# Side-chain preferences of a minibinder against a Mucoromycota ADF-H domain

An exposed methionine, projecting from a helix flanked by polar loops, marks the binding site on the target, an ADF-H domain-containing protein from Mucoromycota. All structures and binding effects described here are computed predictions, not experimental findings.

Target sequence: MAGNLKGATSTCDIEPSLIEKIKEFRFQKFSTNNAAFVLKINKNSLKIEEDEVYDNISLEDLVEELPENTPRYIILSYELKHDDGRVNFPLLFIYWSPSTAKAELHMLYTSAKGDLQQKIDVMRDFEIREPESLSDEYLISQLR

Starting minibinder, 94 residues: GEEERYRRRRRLYELLVRFFDNLERLARGDVGPEERRRLAEEAKENLREIVALDGFKPKEGEDLREYARRLAKEAFKDEEAKRYYRVVEEEVFQ

Folding the sequences together gives this model.
Amino acid sequence: MAGNLKGATSTCDIEPSLIEKIKEFRFQKFSTNNAAFVLKINKNSLKIEEDEVYDNISLEDLVEELPENTPRYIILSYELKHDDGRVNFPLLFIYWSPSTAKAELHMLYTSAKGDLQQKIDVMRDFEIREPESLSDEYLISQLR
Amino acid sequence: GEEERYRRRRRLYELLVRFFDNLERLARGDVGPEERRRLAEEAKENLREIVALDGFKPKEGEDLREYARRLAKEAFKDEEAKRYYRVVEEEVFQ
Repeated sequence: MAGNLKGATSTCDIEPSLIEKIKEFRFQKFSTNNAAFVLKINKNSLKIEEDEVYDNISLEDLVEELPENTPRYIILSYELKHDDGRVNFPLLFIYWSPSTAKAELHMLYTSAKGDLQQKIDVMRDFEIREPESLSDEYLISQLR
Repeated sequence: GEEERYRRRRRLYELLVRFFDNLERLARGDVGPEERRRLAEEAKENLREIVALDGFKPKEGEDLREYARRLAKEAFKDEEAKRYYRVVEEEVFQ
């Protein structure tokens, strides 16, 4: 009985060095714009891998860089400008899950998401199904 | 070790793909009653194998029907999940 929990398997693995790199991203000072750490799943190895890291990007440009038909995970340092002129950079987990992606990819990414979020400790998450939903208007409305 | 963990992850992924492929075939409804029965039984067998691997751990007290609904909810967007809910309830576990 004692072995079931210890023998449990997530669908995907992530190298400790990548977890450390994501943690370093969390604590870096960035420019006056958004920063994004994009992750993908390698279907052959079943590992979560770095896709691309941006240190100065608008949401509009990020959407243009993201694959149209394939999911991604994004750790986003979002430049949140308040009405009173204050600016802060909340850390968000964006699950890019385009409606055009194959069902098996949705399943794979969804199945690995929870374990990843626990390992990198990013609490705020948003699932984006349509590209136009990854917008300043939407995120501001959710972050009030 | 690492090789054994990979084989378990790979097997789990293959079982999930087969399970949802079977649900999709049932949802389309383009096959006859005998084939529908066979797909439903295969879907149940897929679930039994997934639970045996413990890759998506069932909650305490959760039966296969409840587990299947939760898998669909976790894997798919709202409308697609609702479609598979109906298949789970009406075809697989009726």

This methionine, target M107, meets binder L16, F20 and A75. The binder's first helix also runs past target T9–C12 and K43–K47, while its loops reach target S111, A103 and R129. Each round mutates the template, the best design so far, which is initially the starting sequence.

## Round 1: R10F/K77V

Predicted affinity for the target after R10F/K77V is reduced. In the template, binder R10 on the first helix hydrogen-bonds to the backbone of target K43 and N44, and binder loop residue K77 rests against target R129. Phenylalanine cannot make those bonds, but the mutant has no reliable placement, and neither mutation can be blamed alone.

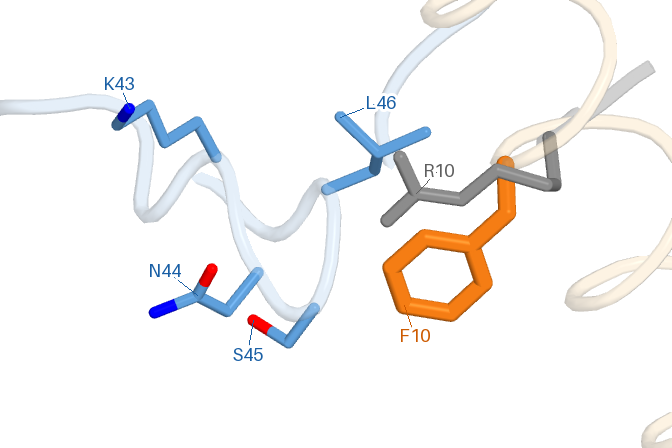
R10F beside target K43, N44, S45 and L46, with the old side chain gray, the new one orange and target residues blue. In every panel, a dashed line is a polar contact in that particular model; some don't hold up in repeat predictions, and the text doesn't count them.

## Round 2: R8M/E80D

R8M/E80D is expected to leave binding about as it is. Binder position 8 trades a hydrogen bond to target T9 for packing against the same threonine, apparently an even exchange. D80, on the binder's fourth helix, only grazes target R129, and binder F56 loses contact with target T11. The template is kept.

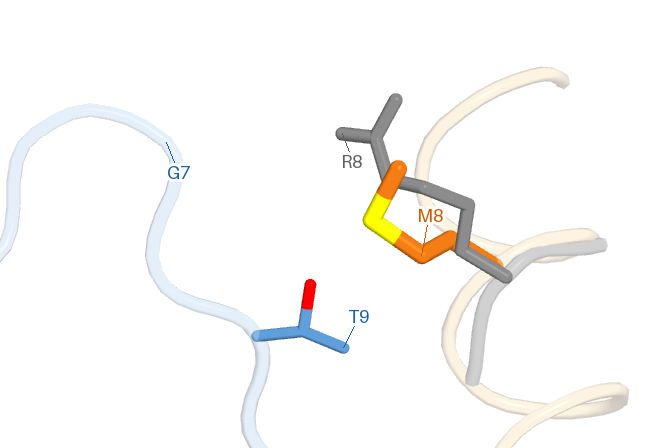
R8M near target G7 and T9.

## Round 3: Y6H/L16K

Introduced into the template, Y6H/L16K produces a predicted loss in binding. Binder Y6 normally hydrogen-bonds to the backbone of target N44, and binder L16 lies against target M107. A shorter ring may miss the former and a charge may suit the latter poorly, although no dependable bound structure emerges to support either idea.

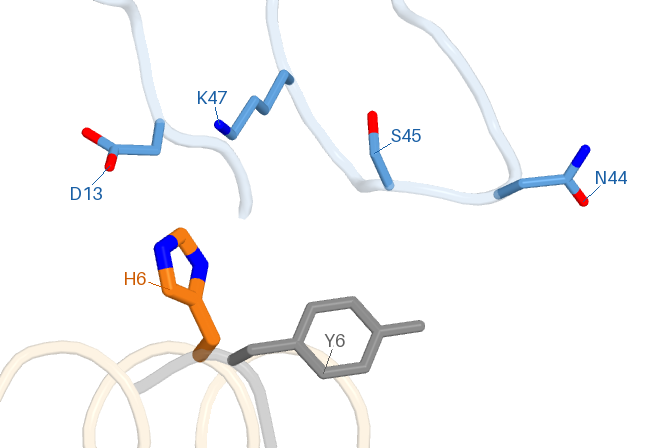
Y6H with target D13, N44, S45 and K47.

## Round 4: R10L/Y13F/D54F

Modelled binding after R10L/Y13F/D54F is weaker. The binder gives up the hydrogen-bonding group of R10 and the hydroxyl of Y13, whose ring touches target L46 and L108. Binder loop residue D54 only skims target A8 and T9 beforehand. The mutant's position on the target is uncertain, leaving the cause unresolved.

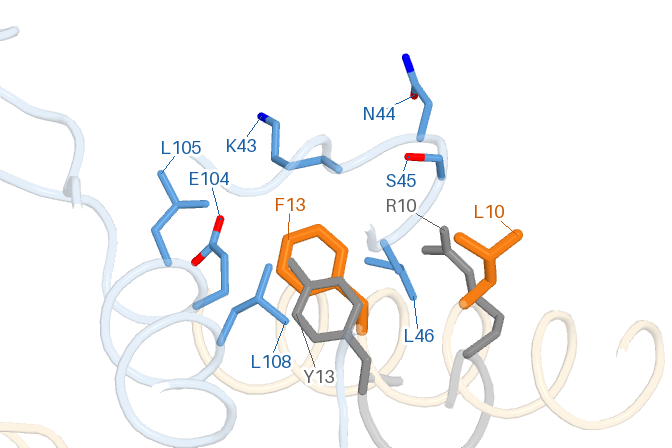
Y13F and R10L among target K43–L46, E104, L105 and L108.

## Round 5: Y6R/R9Q/R10K

Computed affinity after Y6R/R9Q/R10K is essentially unchanged. The binder shifts, its Q9 hydrogen-bonds to target D13 and the S10 backbone, and its R5 and R6 form salt bridges with that aspartate. However, binder R6 approaches the like charge of target K47, binder K10 lacks the arginine's backbone bonds, and binder L16 leaves target M107. Gains and losses seem to cancel, and the template stands.

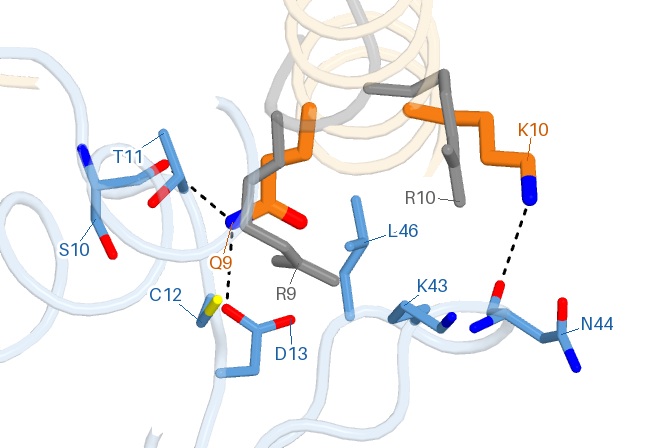
R9Q and R10K with target S10–D13, K43, N44 and L46.

## Round 6: R10Q/Y13F/E80D

R10Q/Y13F/E80D is expected to weaken binding. Binder E80 has no lasting target contact, and its replacement is tolerated in round 2, so suspicion falls on the first helix. Glutamine may fall short of the target K43 and N44 backbone that arginine reaches, but the complex is too uncertain to confirm this.

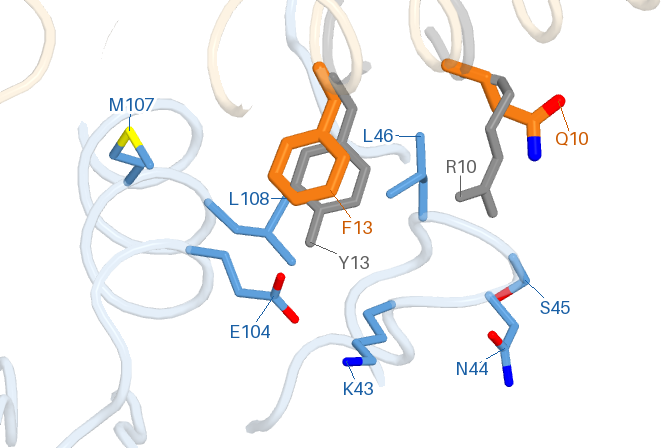
Y13F and R10Q facing target K43–L46, E104, M107 and L108.

## Round 7: R9K/L16M/K57R

In the template, R9K/L16M/K57R produces a computed loss in binding. Before mutation, binder R9 lies along target S10–C12, binder L16 meets target M107, and binder K57 makes no steady contact. All the substitutions are conservative, yet no convincing bound arrangement results, and the contacts do not explain why.

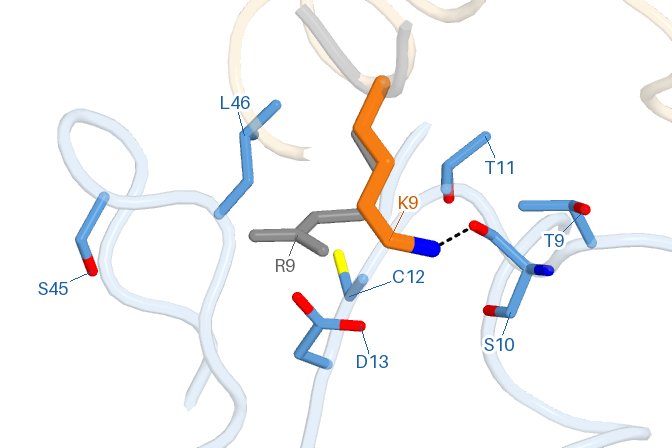
R9K alongside target T9–D13, S45 and L46.

## Round 8: R9Q/G55I

Predicted binding after R9Q/G55I is far stronger, and this design becomes the template. Binder Q9 keeps the arginine's contact with target T11 and adds hydrogen bonds to target D13 and the S10 backbone. In a binder loop, I55 covers target T9 and T11, where glycine scarcely reached T9. Binder R5, F20 and F56 also gain contacts with target D13, A103 and M107, respectively.

An amide suits this polar target loop, and isoleucine can meet its threonine methyl groups. Q9 makes the same bonds in round 5 without net benefit, so the gain may depend on both mutations.

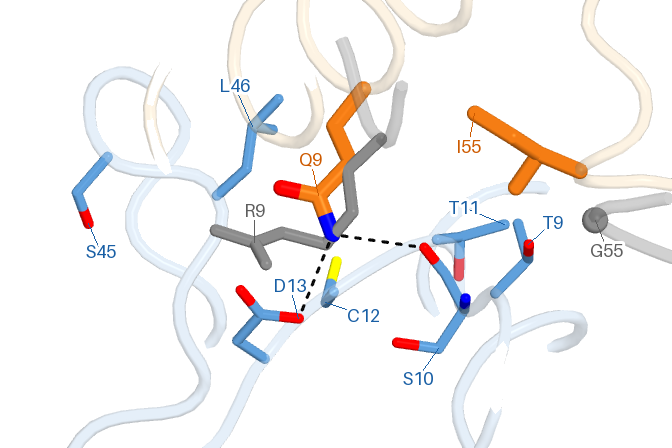
R9Q and G55I with target T9–D13, S45 and L46.

## Round 9: Y13L/I55G

Predicted affinity after Y13L/I55G is greatly reduced. In the template, binder Y13 now nestles among target K43, L46, E104, L105 and L108. Leucine probably fills this space less well, while glycine removes the side chain covering target T9 and T11. The mutant cannot be placed with confidence, and the two effects are not separable.

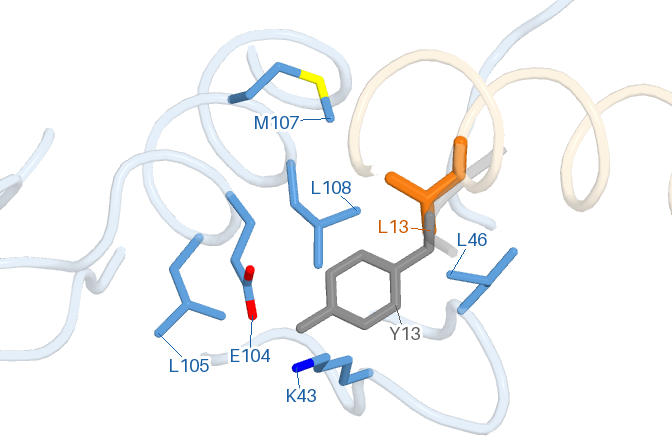
Y13L among target K43, L46, E104, L105, M107 and L108.

## Round 10: Y13H/F20D/F56L

Y13H/F20D/F56L is expected to weaken binding sharply. Of the tyrosine's partners, binder H13 retains only target L108. Binder D20 still touches target M107 but loses A103 and E104, and binder L56 exchanges target M107 and S111 for T11. Although binder F76 gains target M107, smaller side chains probably leave the target helix poorly covered, and aspartate may be unwelcome near its E104.

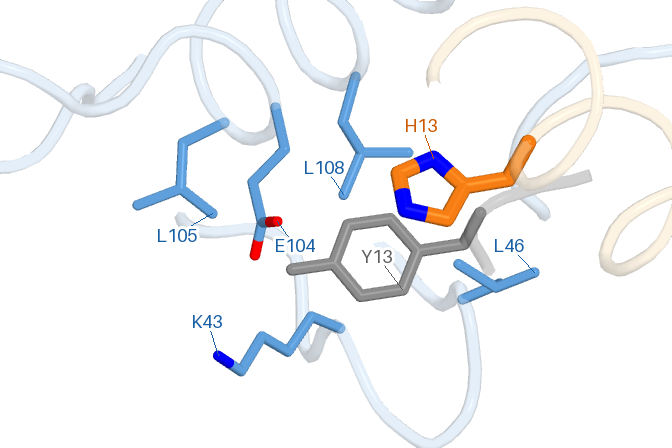
Y13H with target K43, L46, E104, L105 and L108.

## Round 11: Y13F/F56E

Introduced into the template, Y13F/F56E produces a predicted gain in binding, and both mutations are carried forward. Binder F13 keeps all the tyrosine's packing partners, suggesting that the hydroxyl is dispensable. Binder E56 stays against target M107 and accepts a hydrogen bond from target S111, while the backbone of binder A75 bonds to target H106. Y13F also appears in the losses of rounds 4 and 6, there alongside R10 replacements, so its own contribution is unknown.

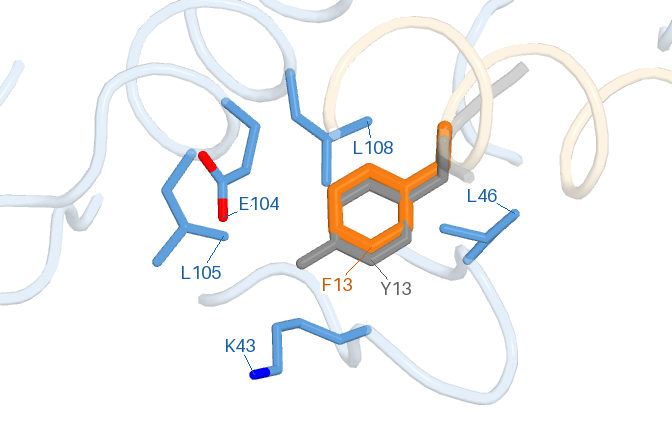
Y13F surrounded by target K43, L46, E104, L105 and L108.

## Round 12: R8W/E56S/D78K

Computed binding after R8W/E56S/D78K is much weaker. Binder W8 settles on target A8 and T9, binder K78 removes a like-charge approach to target E130, and binder E80 pairs with target R129. But the short binder S56 reaches neither target M107 nor S111, and the binder shifts, pulling its F13 off target K43 and L46 and its L16 off target M107. Peripheral gains apparently cannot repay these central losses.

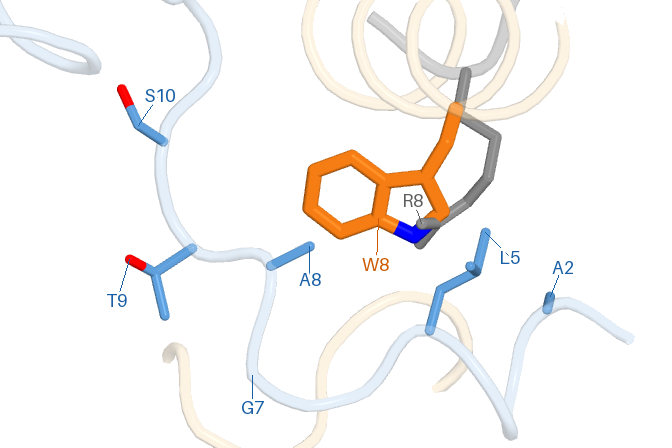
R8W near target A2, L5 and G7–S10.

## Round 13: L16W/A68G/F76Y

Modelled affinity after L16W/A68G/F76Y is improved, making this the template. Where leucine touched only target M107, binder W16 spans target T11, M107, L108 and S111. G68, on the binder's third helix, makes no steady contact, and binder Y76 remains on target A103. Binder D78 gains a salt bridge to target R129, while binder A75 loses its bond to target H106. The broad indole, bridging loop and helix, is the likeliest contributor, though it is not tested alone.

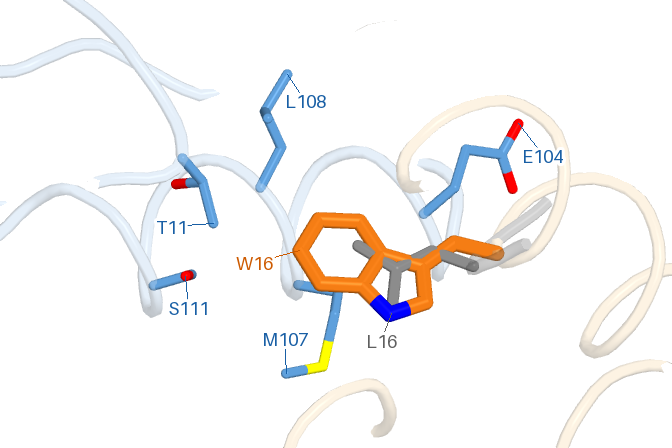
L16W with target T11, E104, M107, L108 and S111.

## Round 14: R10L/W16Y

R10L/W16Y is expected to leave binding much the same, and the template is retained. Binder Y16 contacts target E104, M107 and L108 and takes over the hydrogen bond to target S111, while binder E56 turns to target T11. Binder L10 gives up the arginine's backbone bonds and leans on target L46, which binder F13 releases. Another large aromatic thus seems acceptable at position 16, and R10 replaceable in this setting.

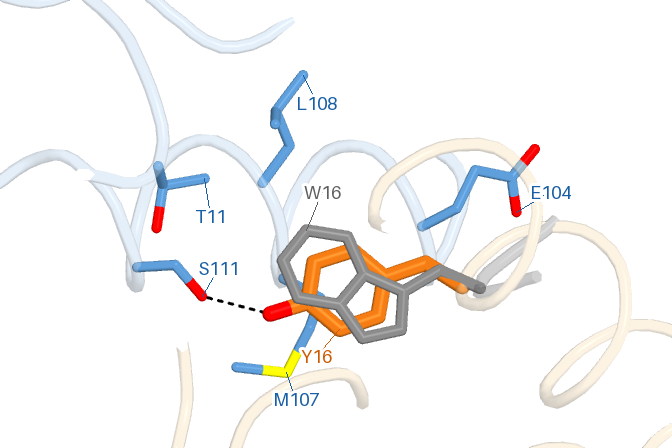
W16Y beside target T11, E104, M107, L108 and S111.

## Round 15: Y76M/K77H

Placed in the template, Y76M/K77H produces a large predicted loss in binding. Binder M76 still touches target A103, and binder H77 hydrogen-bonds to target R129 and the backbone of target S97 and P98. However, the salt bridges from binder K77 to target E127 and from binder D78 to target R129 vanish, as does binder E74's contact with target M107. The new hydrogen bonds may be poor substitutes for charge pairs, and losing the ring at position 76 may also matter.

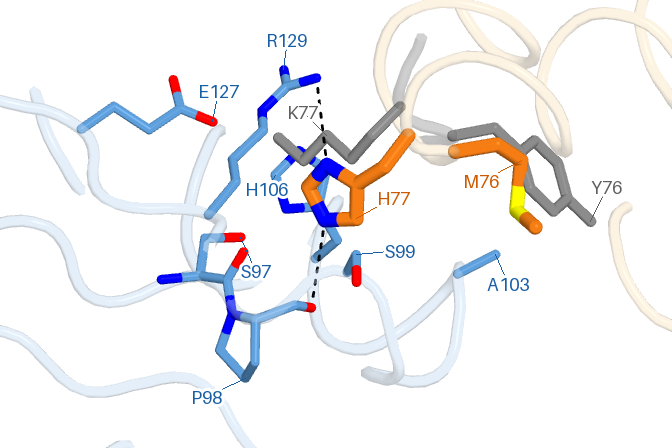
K77H and Y76M with target S97–S99, A103, H106, E127 and R129.

## Round 16: Y6R/D78L

Predicted binding after Y6R/D78L is weaker. Binder R6 loses the tyrosine's hold on target N44 and S45 and sits near the positive target K47, while binder R10 detaches from target K43 and N44. Binder L78 cannot keep the salt bridge to target R129. Both ends of the interface appear to loosen.

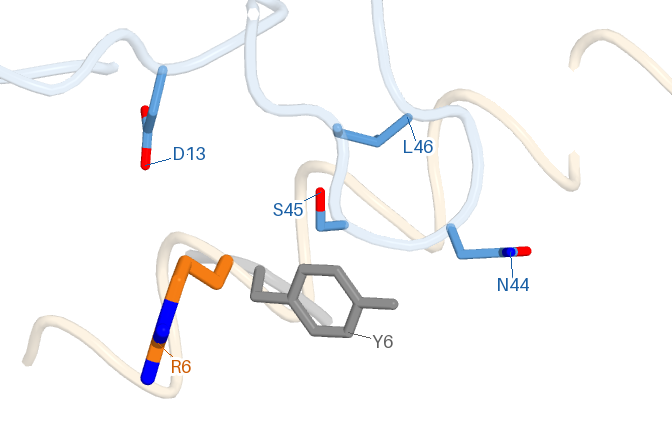
Y6R near target D13, N44, S45 and L46.

## The design carrying R9Q/Y13F/L16W/G55I/F56E/A68G/F76Y

The best design is that of round 13, which includes the mutations of rounds 8 and 11. It is predicted to bind far better than the starting design, with a confidently modelled interface.

Final sequence: GEEERYRRQRRLFELWVRFFDNLERLARGDVGPEERRRLAEEAKENLREIVALDIEKPKEGEDLREYGRRLAKEAYKDEEAKRYYRVVEEEVFQ

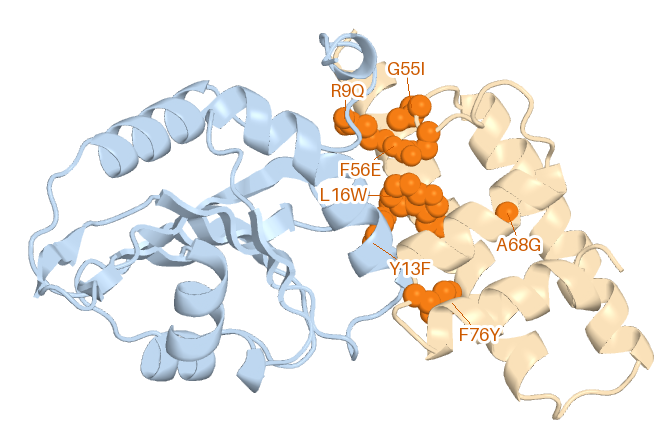
The whole final complex, with the target pale blue, the binder pale orange and side chains that differ from the start as orange spheres.

## What the target wants from a binder

The predictions favor an aromatic face on the binder's first helix: phenylalanine at 13 between target L46 and L108, tryptophan or tyrosine at 16 over target M107 and S111, and phenylalanine at 20 against target A103, E104 and M107.

Around this core they favor matched polar groups. Binder R5 and Q9 engage target D13, binder Y6 and R10 hold the backbone around target N44, and binder E56 reaches target S111. Binder K77 and D78 complement target E127 and R129. Isoleucine at binder position 55 accompanies a large predicted gain, although it is not among the final design's main contacts, and R10 can be replaced in some settings.

Because mutations are tested in groups, the cautions are inferences. The predictions disfavor smaller or charged side chains in the aromatic core, a short side chain at binder position 56, removal of the charge pairs at positions 77 and 78, and added bulk at the edge that comes at the expense of central packing.